The starting design was a 63-residue helical minibinder, and it had no reliably predicted way of sitting on its target, a DUF2383 domain-containing protein from Enterobacterales.

Target sequence: MSAKFSRGHIMSVNEQSIYDAALARWGHDRQMLKIIDACSQLAGALSRFLTHEQNVGQVCAAAVEVDIMIEQLRSGGMGAIMEDEKIRKLHRLARRLLPQDSPQTTDATFAPDNLINEALDAGEQALALYNRGRSTAADKRLAARFIRKAVGHFWHVAQHCISEAQREATPSREVSA

Starting binder sequence: MDEKEIIKDLNKILFYIENLPLSPSEKEELYSEIAYDKRNGFSAISIFLIALKIMRFLLKKRR

Structure prediction before any mutation:
Amino acid sequence: MSAKFSRGHIMSVNEQSIYDAALARWGHDRQMLKIIDACSQLAGALSRFLTHEQNVGQVCAAAVEVDIMIEQLRSGGMGAIMEDEKIRKLHRLARRLLPQDSPQTTDATFAPDNLINEALDAGEQALALYNRGRSTAADKRLAARFIRKAVGHFWHVAQHCISEAQREATPSREVSA
Amino acid sequence: MDEKEIIKDLNKILFYIENLPLSPSEKEELYSEIAYDKRNGFSAISIFLIALKIMRFLLKKRR
């Protein structure tokens, strides 16, 4: 906030304007090629860092380039899909890295509650766009994307609840399976 | 909005209403809202509001 005011609008780079300009100038296909190049540079920087041929600064510079390219994808229309995939991948990663079934009497509250909270946030954004007095077609398309995100999270939670109810109804099934 | 997508979501809602651990009064409330939305045309917003109510019923039971 405060950093914006001296030369703040210069120091606070307007990322969205930059991403919009890049997409308008080069298109999606060229942006994909830039992502491929950035990823290749990061792989090389990591290799040289791990063999002690370069310091971590080169890794950080390459990583920032990848981060900027990914943020461009997110802002250019893929954000909702990428967020859904991120949630799924983190859930899978957590199941591999964290204890399962041990004293997890929290009852899988992590995944369902996070998904529900994200669905509620997305739905509130969609309702705000829909309830504007003169919503545009672009607003309605954006609201529809938030709704798709929210509904997808809800279906994930619903399936989990069905599985829990089935387990509670047949506790002896664990012996046979 | 894509009408095929809305119909798929409605079918999922109906499936989940019958298979989730919802009380008879909760099911009746959901079916009543579905009937109302049917008269006014389903939209992405109507689907979201129904799904949201289902989730709030489920969250209430988990506490």
């Amino acid at each position: 906030m405060s950093a914006k005011f001296s030369r703040g609008h210069i120091m606070s780079v307007n990322e969205q304007s930059i991403y919009d300009a890049a997409l308008a100038r080069w298109g999606h296909d060229r942006q994909m090629l830039k992502i491929i190049d950035a990823c290749s540079q990061l792989a090389g920087a990591l290799s040289r860092f791990l063999t002690h041929e370069q310091n971590v600064g080169q890794v950080c510079a390459a990583a920032v380039e990848v981060d900027i390219m990914i943020e461009q994808l997110r802002s250019g229309g893929m954000g909702a899909i990428m967020e859904d995939e991120k949630i799924r991948k983190l859930h899978r990663l957590a199941r591999r890295l964290l204890p399962q079934d041990s004293p997890q009497t929290t009852d899988a509250t992590f995944a369902p509650d996070n998904l529900i909270n994200e669905a509620l946030d997305a739905g509130e954004q969609a309702l705000a766009l829909y309830n504007r007095g003169r919503s545009t077609a672009a607003d309605k398309r954006l609201a529809a994307r938030f709704i798709r995100k929210a509904v997808g999270h809800f279906w994930h939670v619903a399936q989990h609840c069905i599985s829990e109810a089935q387990r509670e109804a047949t506790p002896s099934r664990e012996v046979s399976a | 909005m894509d009408e095929k997508e809305i119909i798929k979501d409605l079918n999922k809602i109906l499936f989940y209403i019958e298979n989730l651990p919802l009380s008879p009064s909760e099911k009746e409330e959901l079916y009543s809202e579905i009937a109302y939305d049917k008269r006014n045309g389903f939209s992405a917003i109507s689907i979201f509001l129904i799904a949201l109510k289902i989730m709030r019923f489920l969250l209430k039971k988990r506490r």

All structures and outcomes described here were computed, and none was measured in an experiment. Each variant was built on the best design so far, called the parent. Residues numbered up to 63 are the binder's, and those with higher numbers are the target's.

The first variant, N19R+A44E+I45V, changed helix 1, a loop and helix 3, where no contacts could yet be assigned. It scored level with the parent and was set aside. The added charges and smaller side chain left the binding mode unresolved.

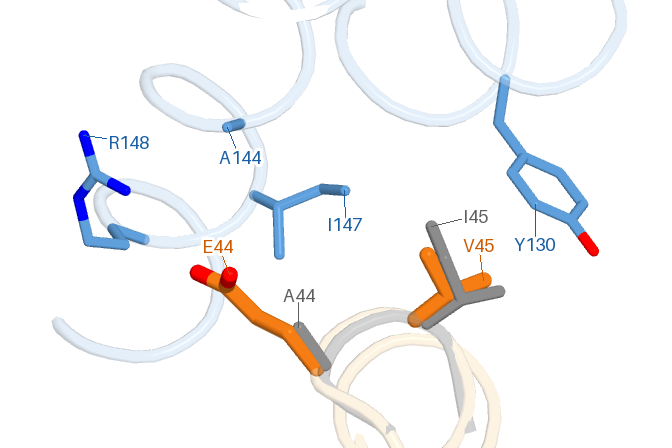
I45V and A44E with target Y130, A144, I147 and R148; in the close-ups, old side chains are gray, new ones orange and target residues blue. Each close-up shows one of several predicted models, with close polar atoms joined by dashes; some don't hold up in repeat predictions, and the text doesn't count them.

Y16F removed the hydroxyl from a helix 1 tyrosine with no known partner. Predicted affinity hardly moved, and the parent stayed. With neither design placed reliably, this said little about the hydroxyl.

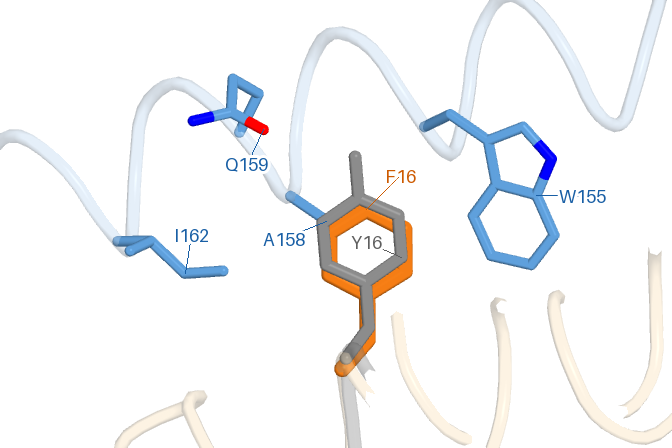
Y16F with target W155, A158, Q159 and I162.

F15Y+L52P altered helices 1 and 3, again at positions without assignable contacts. The variant was inferior by the score and still had no clear placement. Proline lacks a backbone NH and may have disrupted helix 3.

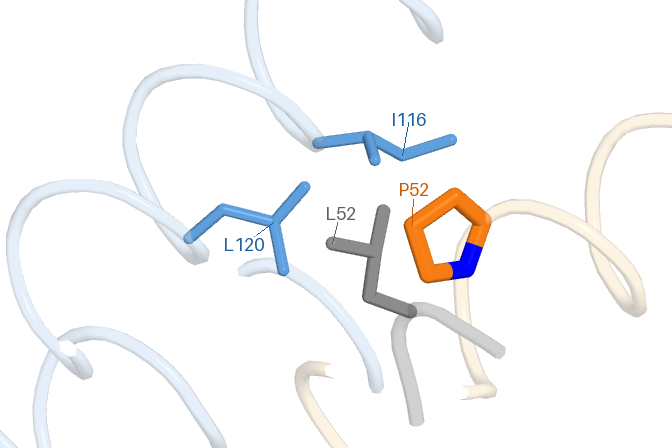
L52P with target I116 and L120.

F48G removed an aromatic side chain, with no established contacts, from helix 3. Predicted affinity rose sharply, and the variant became the parent. The binder now had a defined pose against the target's helices, with G48 just grazing I147 and V151. The bulky ring had probably kept helix 3 from approaching this surface, a cost that outweighed glycine's poor helix propensity.

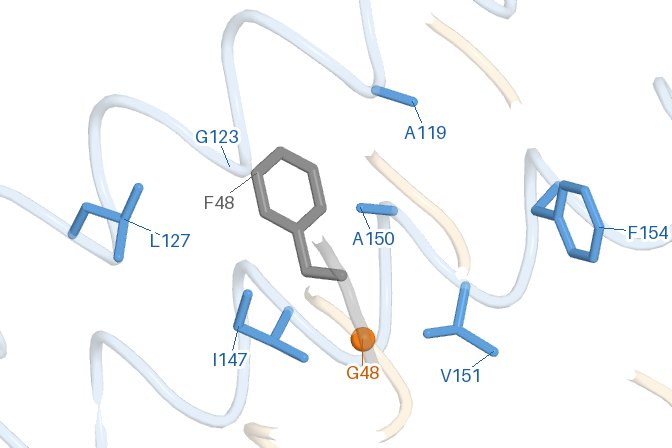
F48G with target A119, G123, L127, I147, A150, V151 and F154.

L49I+L58V changed two helix 3 leucines: L49 rested on target L127, and L58 brushed V157 and C161. The variant scored far below the parent, and the defined pose was lost. Both new side chains branch at the β-carbon, which may have suited the helix and its packing less well.

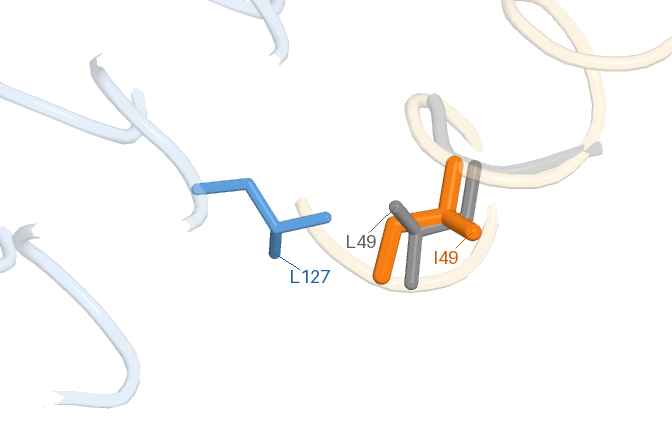
L49I with target L127.

In L20M+R56K+L59Y, the original loop residue L20 lay against target A158, C161 and I162, while in helix 3 R56 met L120 and L59 met D113 and I116. This combination was predicted to bind much worse. No reliable pose remained to show which swap was responsible.

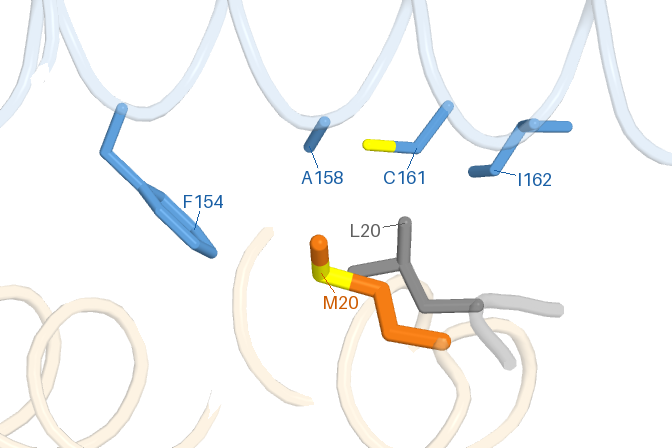
L20M with target F154, A158, C161 and I162.

Y16I+L59H replaced the same L59 along with Y16, which covered target F154, W155, A158 and I162 and hydrogen-bonded to Q159. The model rated it far less likely to bind and could not place it. Isoleucine offers neither a broad ring nor a hydroxyl, and histidine may have fitted poorly beside I116.

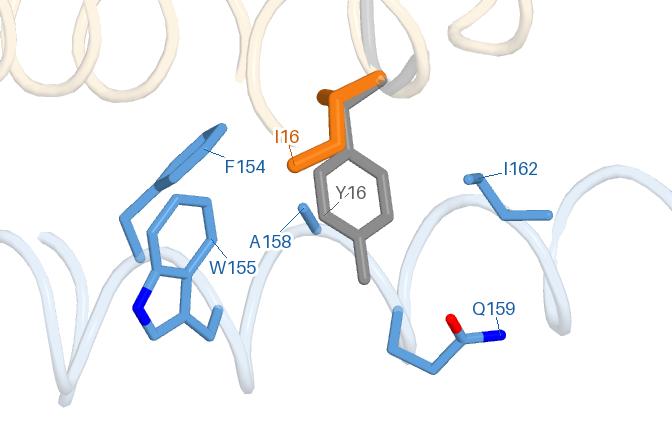
Y16I with target F154, W155, A158, Q159 and I162.

F15Y+Y16I+R56K combined that tyrosine swap with changes to F15, which skimmed target I162, and R56, which lay on L120. Predicted affinity fell. The new residues kept their predecessors' packing partners, but the hydrogen bond to Q159 vanished, and binder I13, L20 and M55 each lost some packing. Because a pose survived here, neither Y16I nor R56K seemed enough to explain the earlier collapses alone.

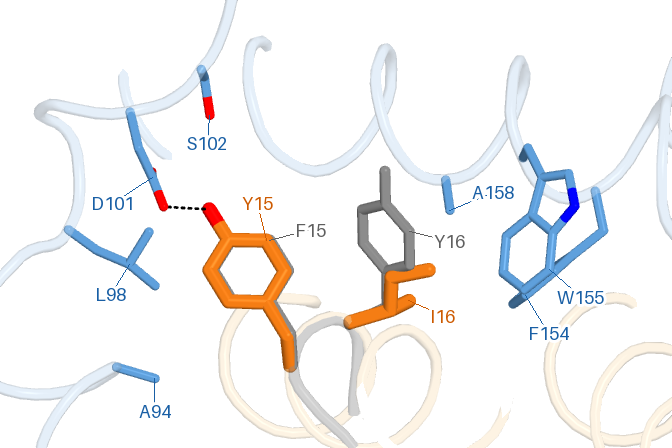
Y16I and F15Y with target A94, L98, D101, S102, F154, W155 and A158.

M55F changed a helix 3 methionine nestled among target I116, A119 and F154. The result was far inferior by the score and lacked a dependable pose. A rigid ring probably could not fit a space that the flexible methionine had filled.

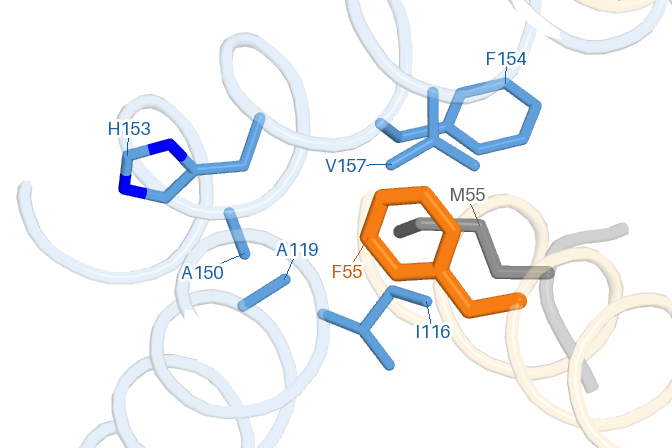
M55F with target I116, A119, A150, H153, F154 and V157.

Y16K+L20F+R62W altered Y16 and L20, both on the target patch around A158 and I162, and R62, which touched P112 and formed salt bridges with D113 and E164. Predicted affinity dropped steeply, and the binder lost its placement. Putting charge on a hydrophobic patch, enlarging L20 and removing the salt bridges could each have contributed.

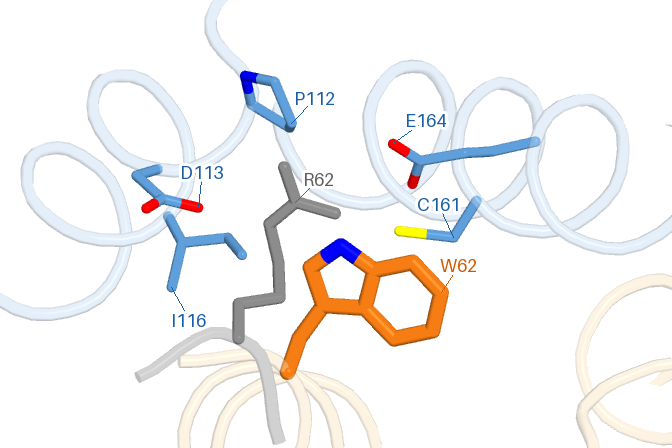
R62W with target P112, D113, I116, C161 and E164.

K8R+A51K+L59K changed K8, which had no stable partner, A51, which touched target F154, and L59, beside D113 and I116. The variant scored above the parent and replaced it. In a shifted pose, K51 stretched across V151, F154 and W155, and K59 hydrogen-bonded to N117 and lay against L120, while R8 remained unengaged. Binder P21, L52 and M55 gained packing partners, although I13 and Y16 left F154 and M55 left I116. Lysine's long hydrocarbon stem and polar tip plausibly suited both sites, but no swap was tested alone.

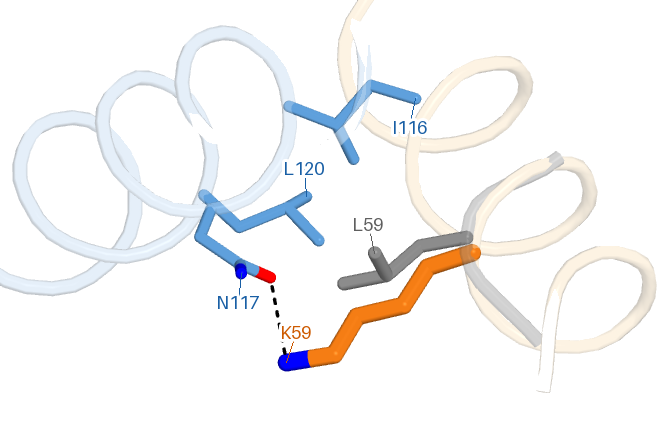
L59K with target I116, N117 and L120.

P21T+L49I replaced the loop proline resting on target A165 and the leucine on L127. It was predicted to bind much worse and had no settled pose. L49I had now appeared in two such losses, which cast suspicion on isoleucine there, though a looser loop could also have mattered.

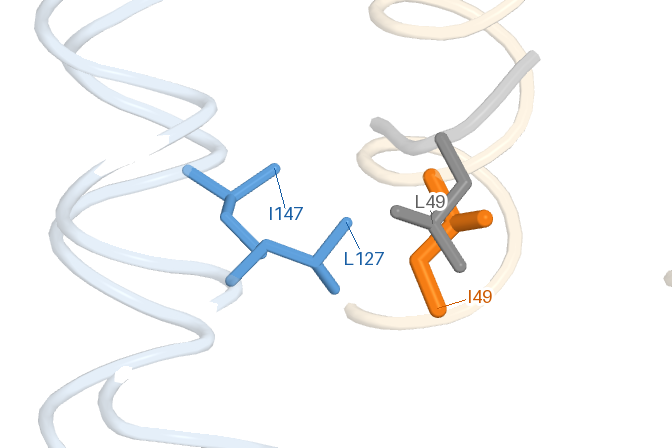
L49I with target L127 and I147.

K12R+Y16F+K51A changed three residues that all touched target W155; Y16 also met A158, Q159 and I162, and K51 met V151 and F154. This variant was inferior by the score. The pose shifted, with R12 still on W155, F16 trading Q159 for F154, and A51 reaching only F154. Binder M55 and K59 gained I116, but P21, I45 and L52 lost packing. The missing lysine stem and hydroxyl were both plausible causes.

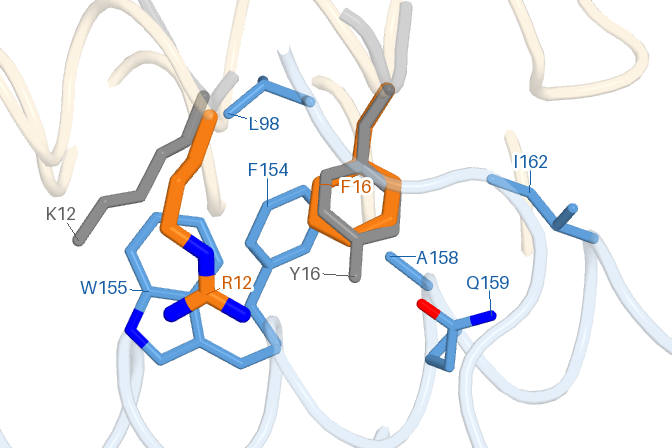
Y16F and K12R with target L98, F154, W155, A158, Q159 and I162.

K12L+R62K replaced the lysine on target W155 and the arginine bridging D113 and E164. By the model, it was less likely to bind. L12 added packing on A94 and L98, but K62 paired only with E164. Arginine's broad guanidinium group may have been needed to span both acids, although the lost charge at position 12 could also have counted.

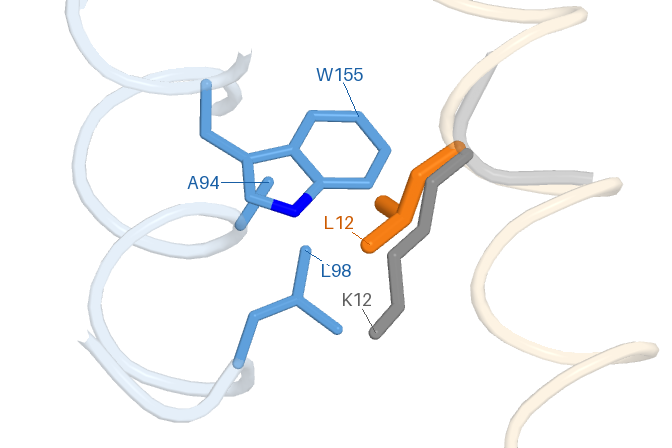
K12L with target A94, L98 and W155.

K12R+L52M changed the same lysine and a helix 3 leucine lying on target G123 and V151. Predicted affinity rose, and this variant became the parent. R12 kept W155, reached A80 and formed a salt bridge with D84, while M52 lay over G123 and E124. Binder F15 gained E85, Y16 hydrogen-bonded to D84, and M55 picked up L120 as K59 left it. The polar links to D84 may have secured helix 1, but K12R had also appeared in a losing variant and could not be credited alone.

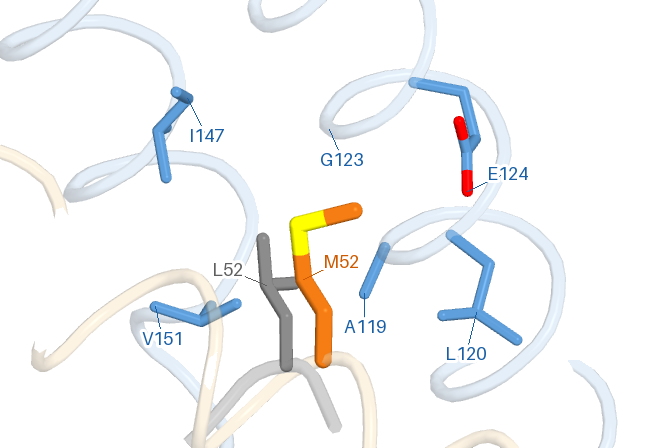
L52M with target A119, L120, G123, E124, I147 and V151.

Y16N+A44L+K51M changed Y16, which hydrogen-bonded to target D84 and Q159 and covered the W155 patch; A44, a loop residue grazing A144; and K51, on V151, F154 and W155. The variant scored far below the parent. M51 kept the lysine's partners and L44 settled on A144 and I147, as binder I45 left A144. N16 touched only W155, so the loss of the tyrosine's hydrogen bonds and most of its packing was the likeliest cause.

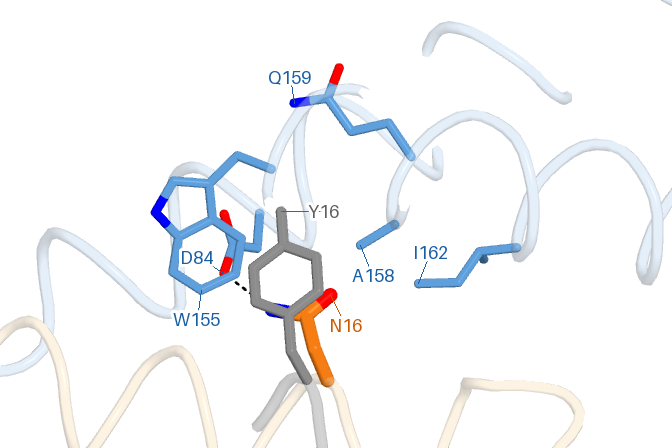
Y16N with target D84, W155, A158, Q159 and I162.

F42I changed a loop residue with no lasting target contact. Predicted affinity was essentially unchanged, and the parent was kept. I42 also stayed outside the interface, probably explaining the indifference, while binder P21 gained target C161 and F15 lost E85.

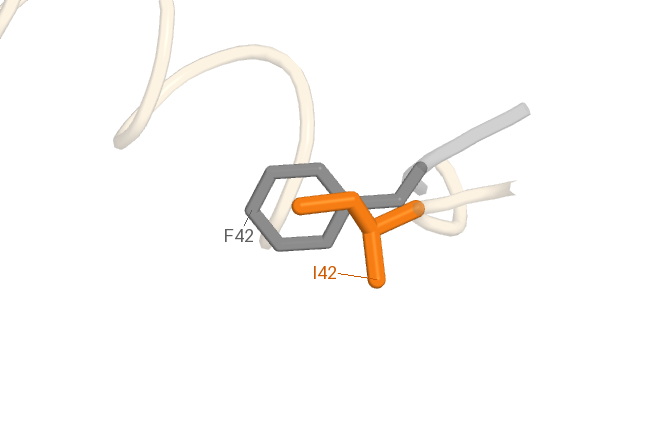
F42I, with no target residue close enough to be drawn.

The best design carried K8R+K12R+F48G+A51K+L52M+L59K. It had a confidently modelled interface and was predicted to bind far better than the start.

Final binder sequence: MDEKEIIRDLNRILFYIENLPLSPSEKEELYSEIAYDKRNGFSAISIGLIKMKIMRFLKKKRR

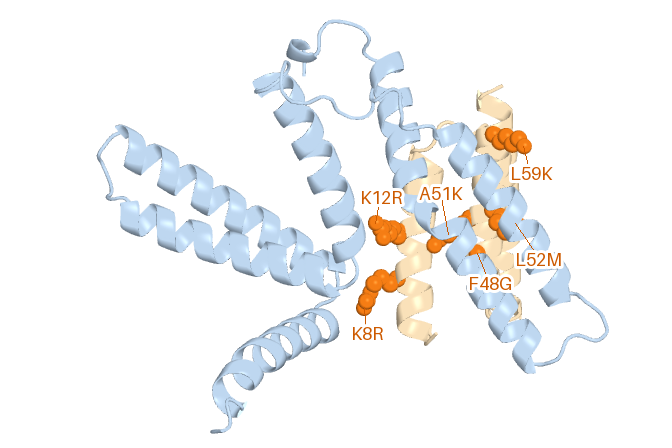
The final complex, with the target pale blue, the binder pale orange and side chains that differ from the start shown as orange spheres.

The predictions favored a binder that laid helices 1 and 3 against the target, with glycine at position 48 leaving room near I147 and V151. Along helix 3, they favored flexible methionine at 55 against A119, L120 and F154, and leucine at 49 against L127. Long side chains accompanied gains at 51, over V151, F154 and W155, and at 52, over G123 and E124. On helix 1, tyrosine at 16 supplied a ring for the patch around W155, A158 and I162 and hydrogen bonds to D84 and Q159, with L20 and P21 extending the packing toward A165.

Around this core, the favored design set basic residues against acidic and polar ones: R12 with D84, R56 with E124, K59 with N117, and R62 with D113 and E164. The clearest features to avoid were phenylalanine at 48 or 55, each tested alone. Evidence from combined swaps also argued against isoleucine at 49, proline at 52, rings at 59, and replacing Y16 or R62.